Substitutions in a nanobody designed against an antibiotic biosynthesis monooxygenase

The target is an antibiotic biosynthesis monooxygenase from Enterobacterales, possibly a single domain of it.

Target sequence: MTHPHGMLFVATNVAAEDEADFNQWYDHEHVAERVAIDGFLSGTRYQALDAERKYLGLYETRSLETFTSADYYAAFTRQTPWSVKNLERMITPVHRVCAITQQHGQGSGSHLAVLTL

Starting nanobody: QVQLQESGGGLVQAGGSLRLSCAASGSTISTKDLGWYRQAPGKEREFVAAIEIDGSPTYADSVKGRFTISRDNAKNTVYLQMNSLKPEDTAVYYCAVLSKRLGEVPYWGQGTQVTVSS

Numbering is sequential along each chain, with no antibody scheme. The site centres on a helical stretch of the target from Thr68 to Thr77, which presents the aromatic residues Tyr72, Tyr73 and Phe76. The binder meets it with its framework and its CDR2 and CDR3 loops. All substitutions are in the binder. Every structure and effect here comes from making and comparing computer predictions, and none is measured.

If Thr58Asn and Leu98Phe go into the binder, is the complex more or less stable?

Result: Less stable, by prediction. In CDR2, Thr58 hydrogen-bonds to the backbone of target Thr68 and rests against Ala70 and Tyr73. In CDR3, Leu98 contacts target Tyr73 and Phe76. The candidate cannot be placed reliably, and neither substitution can be blamed alone.

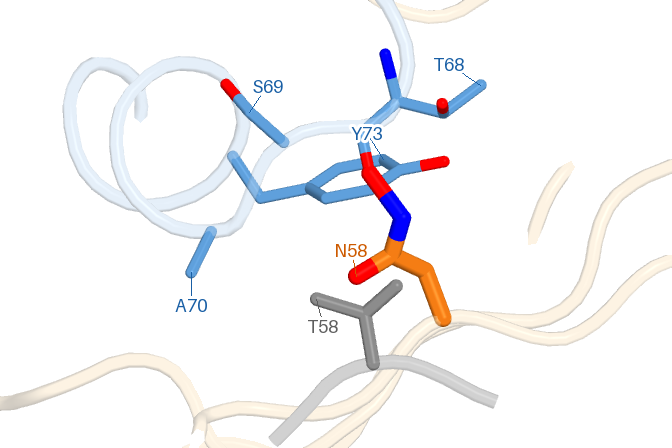
Thr58Asn beside target Thr68 and Tyr73, with the old side chain gray, the new one orange and target residues blue. These views use one predicted model apiece and draw its polar contacts as dashes; some don't hold up in repeat predictions, and the text doesn't count them.

Imagine the running best with only Lys100Ile changed. How does its affinity compare?

Result: Predicted affinity is roughly unchanged. This CDR3 residue bonds to target Tyr72 through its backbone, which isoleucine also does. The starting design stays.

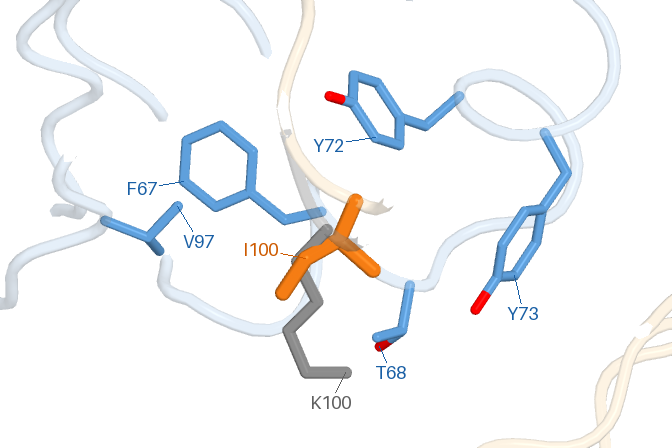
Lys100Ile near target Tyr72 and Tyr73.

With Thr58Met, does the binder hold the target more firmly?

Result: No, it is predicted to hold far less firmly. No dependable binding arrangement emerges. Methionine is longer than threonine and lacks the hydroxyl that bonds to target Thr68, and both differences may matter.

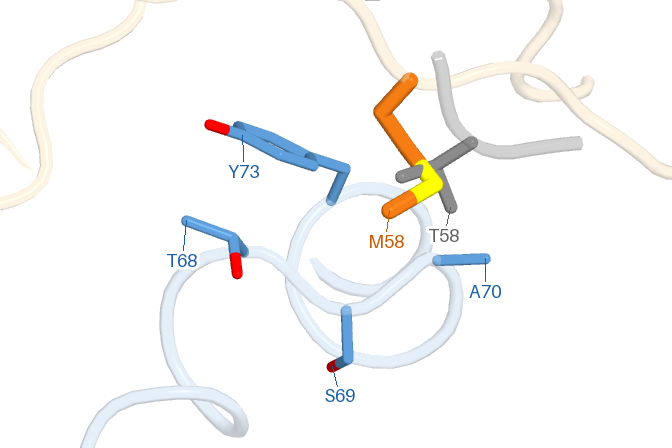
Thr58Met near target Thr68, Ala70 and Tyr73.

Is Leu98Arg likely to harm binding?

Result: Yes, it is predicted to be harmful. The new contacts are uncertain, but a charged side chain probably suits the rings of target Tyr73 and Phe76 less well here than hydrophobic leucine.

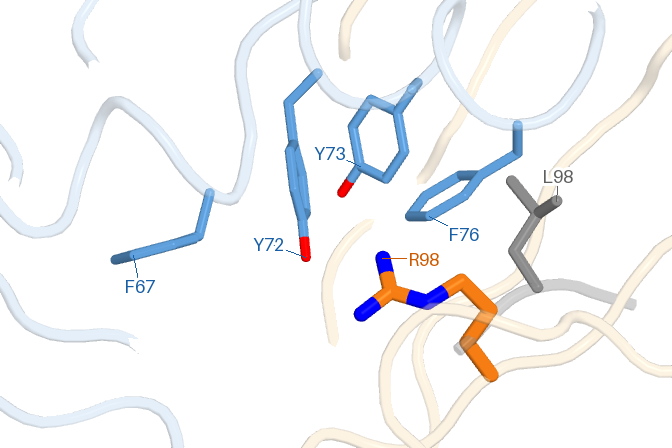
Leu98Arg near target Tyr73 and Phe76.

Does Thr58Leu make the complex more or less stable?

Result: Less stable, as modelled, with no trustworthy placement. Like methionine, leucine cannot supply threonine's hydrogen bond to target Thr68, suggesting that hydrophobic contact is not enough here.

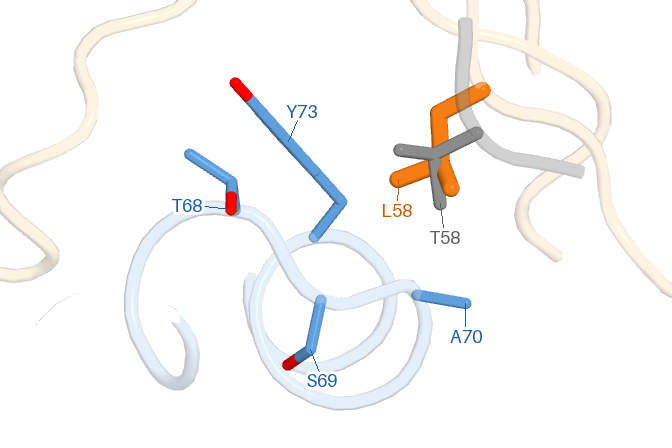
Thr58Leu near target Thr68, Ala70 and Tyr73.

Suppose a candidate differs only by Asp33Asn. How does its affinity compare?

Result: Computed affinity is comparable. This CDR1 residue only grazes target Tyr73, charged or not. Binder Glu52 gains a hydrogen bond to that tyrosine without evident benefit, and the substitution is not kept.

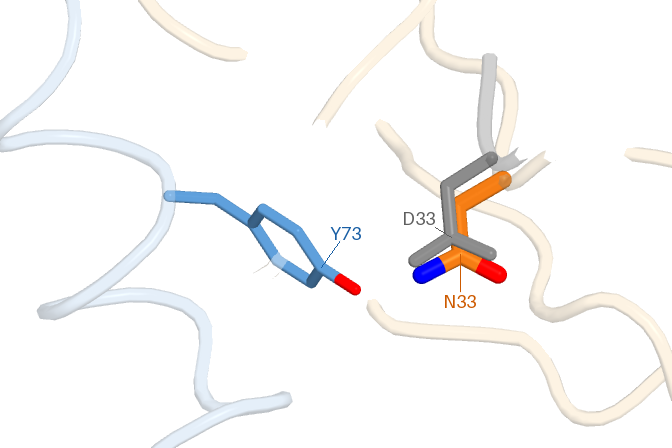
Asp33Asn near target Tyr73.

Given Ala50Trp and Lys100Ile, does the binder grip more firmly?

Result: No, less firmly in the prediction. Ala50 in CDR2 lies against target Tyr73. Tryptophan keeps that contact and adds a hydrogen bond, but the binder shifts, position 100 loses its bond to target Tyr72, and Leu98 leaves Tyr73. Since Lys100Ile alone is neutral, tryptophan's bulk is the likelier cause.

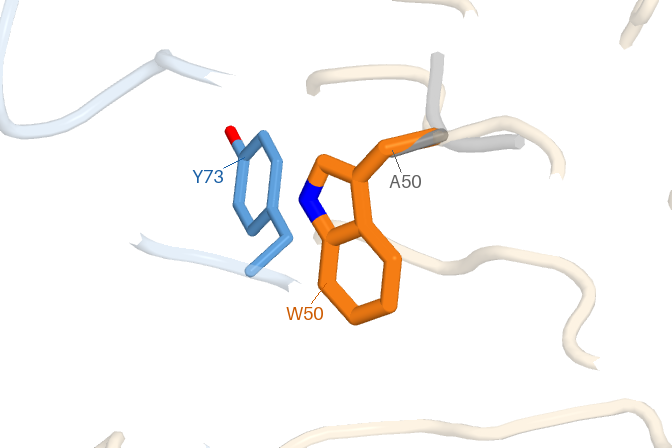
Ala50Trp near target Tyr73.

Is Ser99Asn likely to be harmful?

Result: No, it is predicted to help, and it enters the running best. Both residues at this CDR3 position merely brush target Phe76. Binder Val105 gains contact with target Val84, while Leu102 leaves target Ala75 and Phe76. These contacts do not clearly explain the gain.

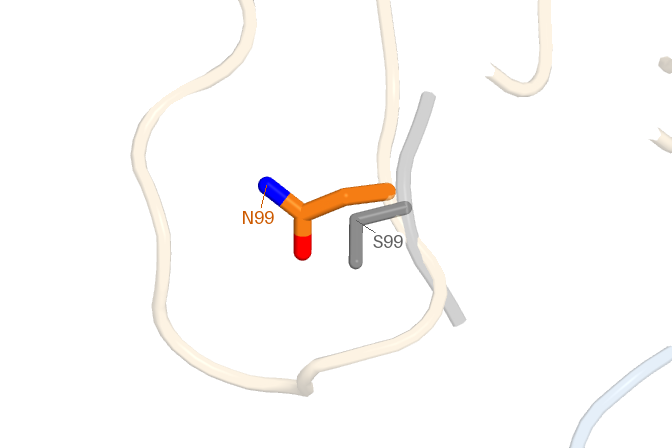
Ser99Asn, with no target residue close enough to draw.

If Arg101Gly and Glu104Thr go in, is the complex more or less stable?

Result: Far more stable, by prediction, and both are carried forward. Glycine gives up arginine's packing against target His95, while threonine, like glutamate, touches the target only lightly. Elsewhere in CDR3, Lys100 gains target Tyr73, Val105 replaces Pro106 against target Phe76, and the Leu102 backbone bond moves from target Tyr72 to Arg34. Smaller, uncharged residues may let the loop settle better, though neither substitution is tested alone.

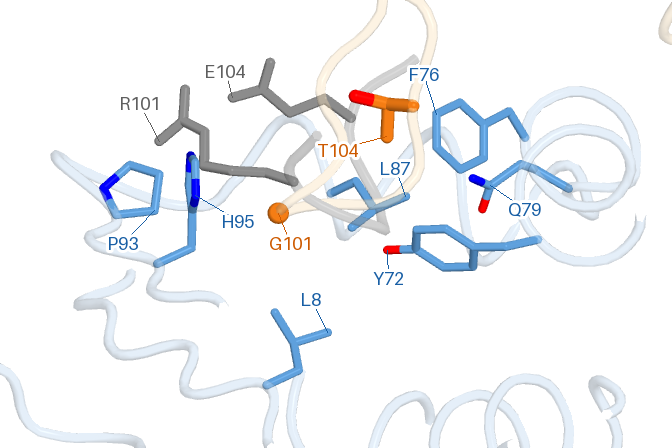
Arg101Gly and Glu104Thr near target Phe76, Gln79, Leu87 and His95.

Picture the running best with Lys100Ser and Gly103Leu. How does its affinity compare?

Result: Predicted affinity is far lower. Serine keeps the backbone bond to target Tyr72 but loses contact with Tyr73. In CDR3, Leu103 meets target Arg34, giving up glycine's backbone bond to target Gln79. Either loss could contribute.

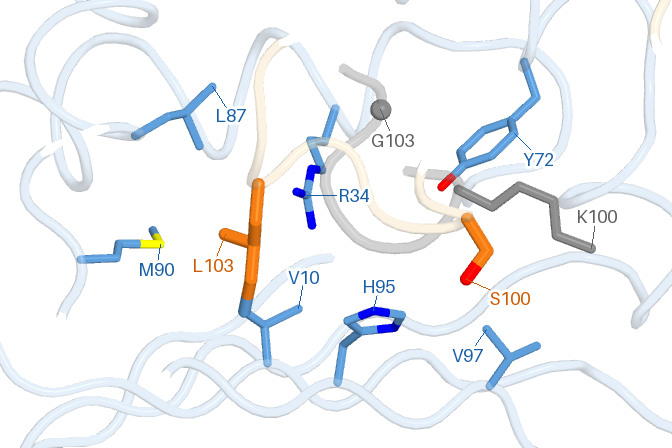
Gly103Leu and Lys100Ser near target Arg34 and Tyr72, with the old binder laid onto the new pose.

With Lys32Leu and Gly101Pro, does the binder hold on more firmly?

Result: No, far less firmly as modelled. Position 32 in CDR1 has no consistent target contact either way. Proline reaches target strand residues Leu8, His95 and Val97, but the backbone bonds from Lys100 to target Tyr72 and from Leu102 to target Arg34 disappear. Its rigid ring may distort the loop.

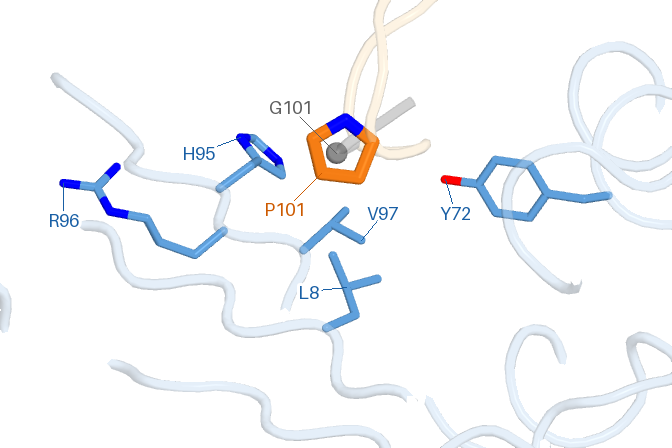
Gly101Pro near target Leu8, His95 and Val97.

Is Gly103Thr likely to hurt binding?

Result: Yes, the predicted harm is large. Threonine contacts target Val10 and hydrogen-bonds to His95, but glycine's bond to target Gln79 goes. Binder Lys100, Val105 and Trp108 also lose target Tyr73, Phe76 and Thr77 respectively. A side chain here seems to gain strand contacts at the expense of the helix.

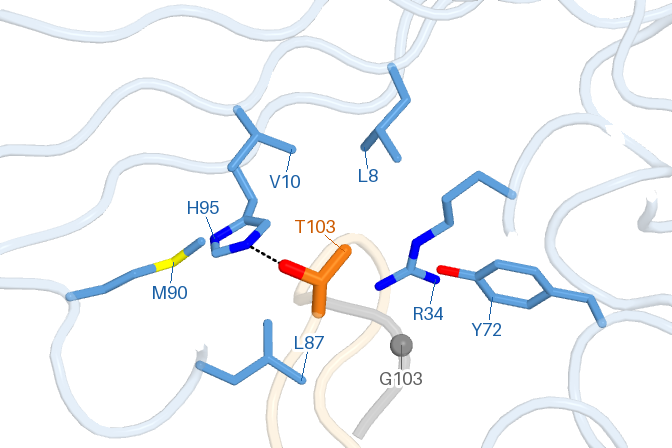
Gly103Thr near target Val10 and His95.

Do Ala50Leu and Lys100Asn make the complex more or less stable?

Result: Far less stable in the prediction. Leucine still touches target Tyr73, but asparagine loses lysine's contacts with Tyr72 and Tyr73. The binder moves, and framework Arg45 loses its backbone bond to target Thr77. Crowding at position 50 is plausible but not isolated.

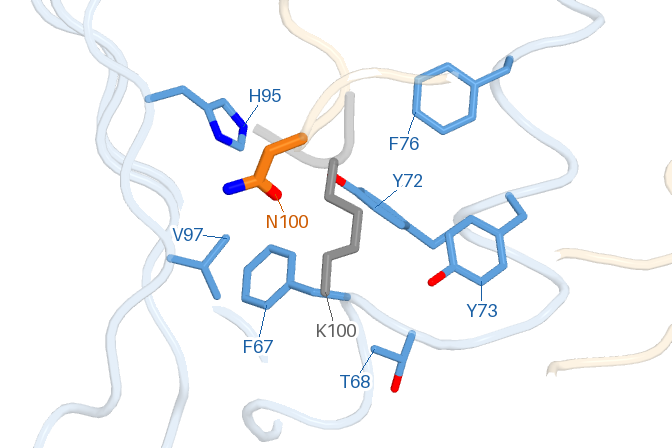
Lys100Asn near target Tyr72, Tyr73 and Phe76.

Imagine adding only Leu102Val and Thr104Val. How does affinity compare?

Result: It is computed to be far lower. Position 102 gains contact with target Leu8 and Val10, and its backbone bond switches from target Arg34 to His95. Val104 only skims target Gln79, to which Gly103 no longer bonds. CDR3 also loses contacts with target Tyr73 and Phe76, which may outweigh the gains.

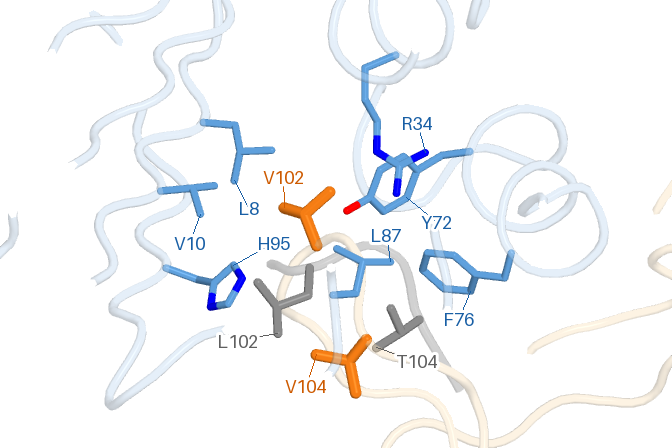
Leu102Val and Thr104Val near target Leu8, Val10, Arg34 and His95.

Does Ala50Phe give the binder a firmer hold?

Result: No, the predicted hold is far weaker. Both side chains lie against target Tyr73, and binder Thr58 loses contact with target Ser69. That small change hardly explains the drop, but a tight space would fit all three larger residues tried here.

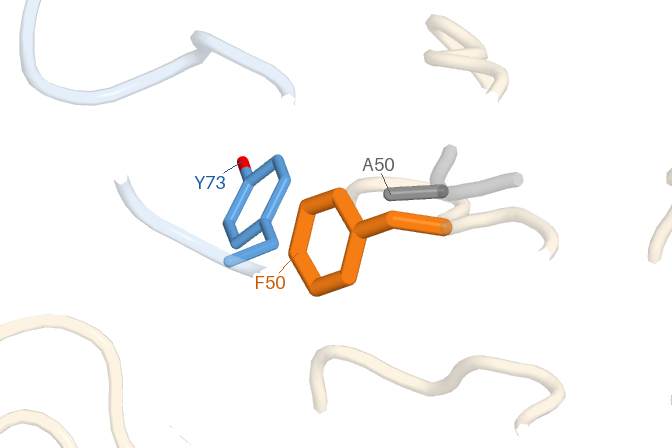
Ala50Phe near target Tyr73.

Are Glu52Gln and Lys100Ile likely to be harmful?

Result: No, they are predicted to help, and both join the running best. Gln52 in CDR2 keeps glutamate's contact with target Thr68. Ile100 keeps the backbone bond to target Tyr72 but loses Tyr73. The contacts offer no clear explanation, though removing two charges may make the interface easier to bury. Lys100Ile is neutral alone in the starting design, but the loop has since changed, so neither substitution can take the credit.

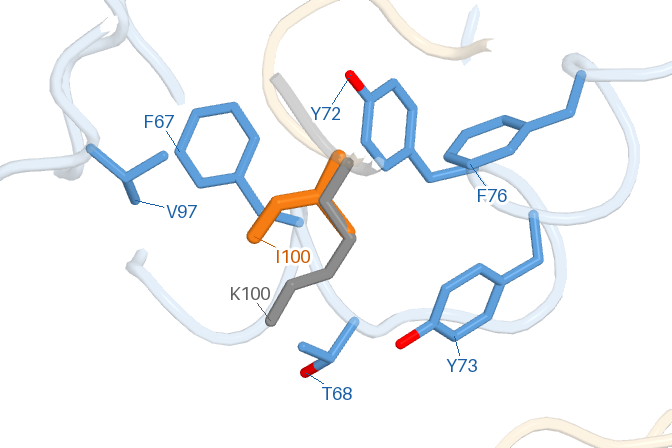
Lys100Ile near target Tyr72, Tyr73 and Phe76.

If Gly101Tyr and Thr104Trp go in, is the complex more or less stable?

Result: Less stable, by prediction. Tyrosine presses against target Leu8, His95 and Val97, where glycine makes little contact. Tryptophan keeps threonine's contact with target Leu87 and adds Glu88, while binder Leu102 loses target Pro93. Fitting two large rings may strain the loop.

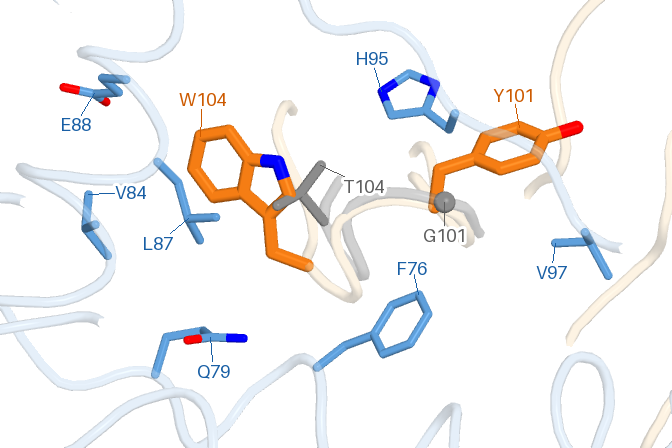
Gly101Tyr and Thr104Trp near target Leu87, Glu88, His95 and Val97.

Consider the running best with Thr58Ile and Leu98Phe. How does its affinity compare?

Result: Modelled affinity is far lower. The binder repositions, with Ile58 meeting target Val97 instead of bonding to Thr68, and Phe98 keeping target Phe76 but losing Tyr73. Framework Tyr37 and Arg45 lose their hydrogen bonds to the helix. Isoleucine branches like threonine, so the missing hydroxyl is a suspect, although Leu98Phe may contribute.

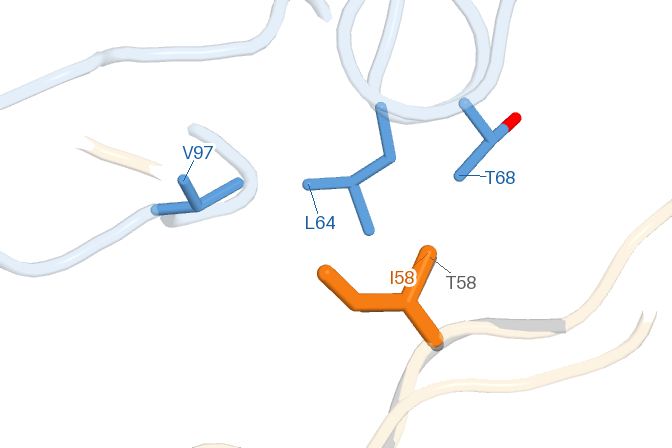
Thr58Ile near target Leu64, Thr68 and Val97, with the old binder laid onto the new pose.

The overall best carries Glu52Gln, Ser99Asn, Lys100Ile, Arg101Gly and Glu104Thr. It is predicted to bind far better than the start, with a confidently modelled interface.

Final sequence: QVQLQESGGGLVQAGGSLRLSCAASGSTISTKDLGWYRQAPGKEREFVAAIQIDGSPTYADSVKGRFTISRDNAKNTVYLQMNSLKPEDTAVYYCAVLNIGLGTVPYWGQGTQVTVSS

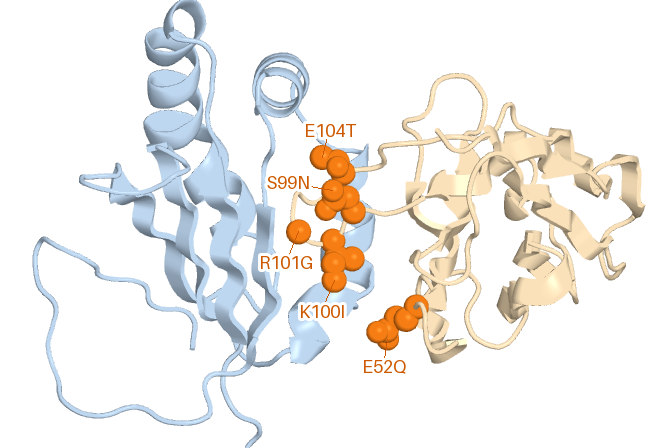
The whole final complex, with the target pale blue, the binder pale orange and the side chains that differ from the start as orange spheres.

The predictions favor a binder that stays seated on the target's helical stretch. Framework Tyr37 and Arg45 supply hydrogen bonds, while aromatic Phe47 and Trp108 add packing. Around target Tyr73, the preferred binder residues are a small Ala50, a hydroxyl-bearing Thr58 and a hydrophobic Leu98.

In CDR3, they favor Asn99, glycines at 101 and 103, and a modest Thr104 against target Leu87, with Val105 covering target Phe76. The backbones of Ile100, Leu102 and Gly103 bond to target Tyr72, Arg34 and Gln79 respectively. Uncharged Gln52 and Ile100 are supported only as a pair, as are Gly101 and Thr104. The predictions argue against enlarging position 50, replacing Thr58, putting arginine at 98 or filling the glycine positions, since added contacts repeatedly come at the cost of existing ones.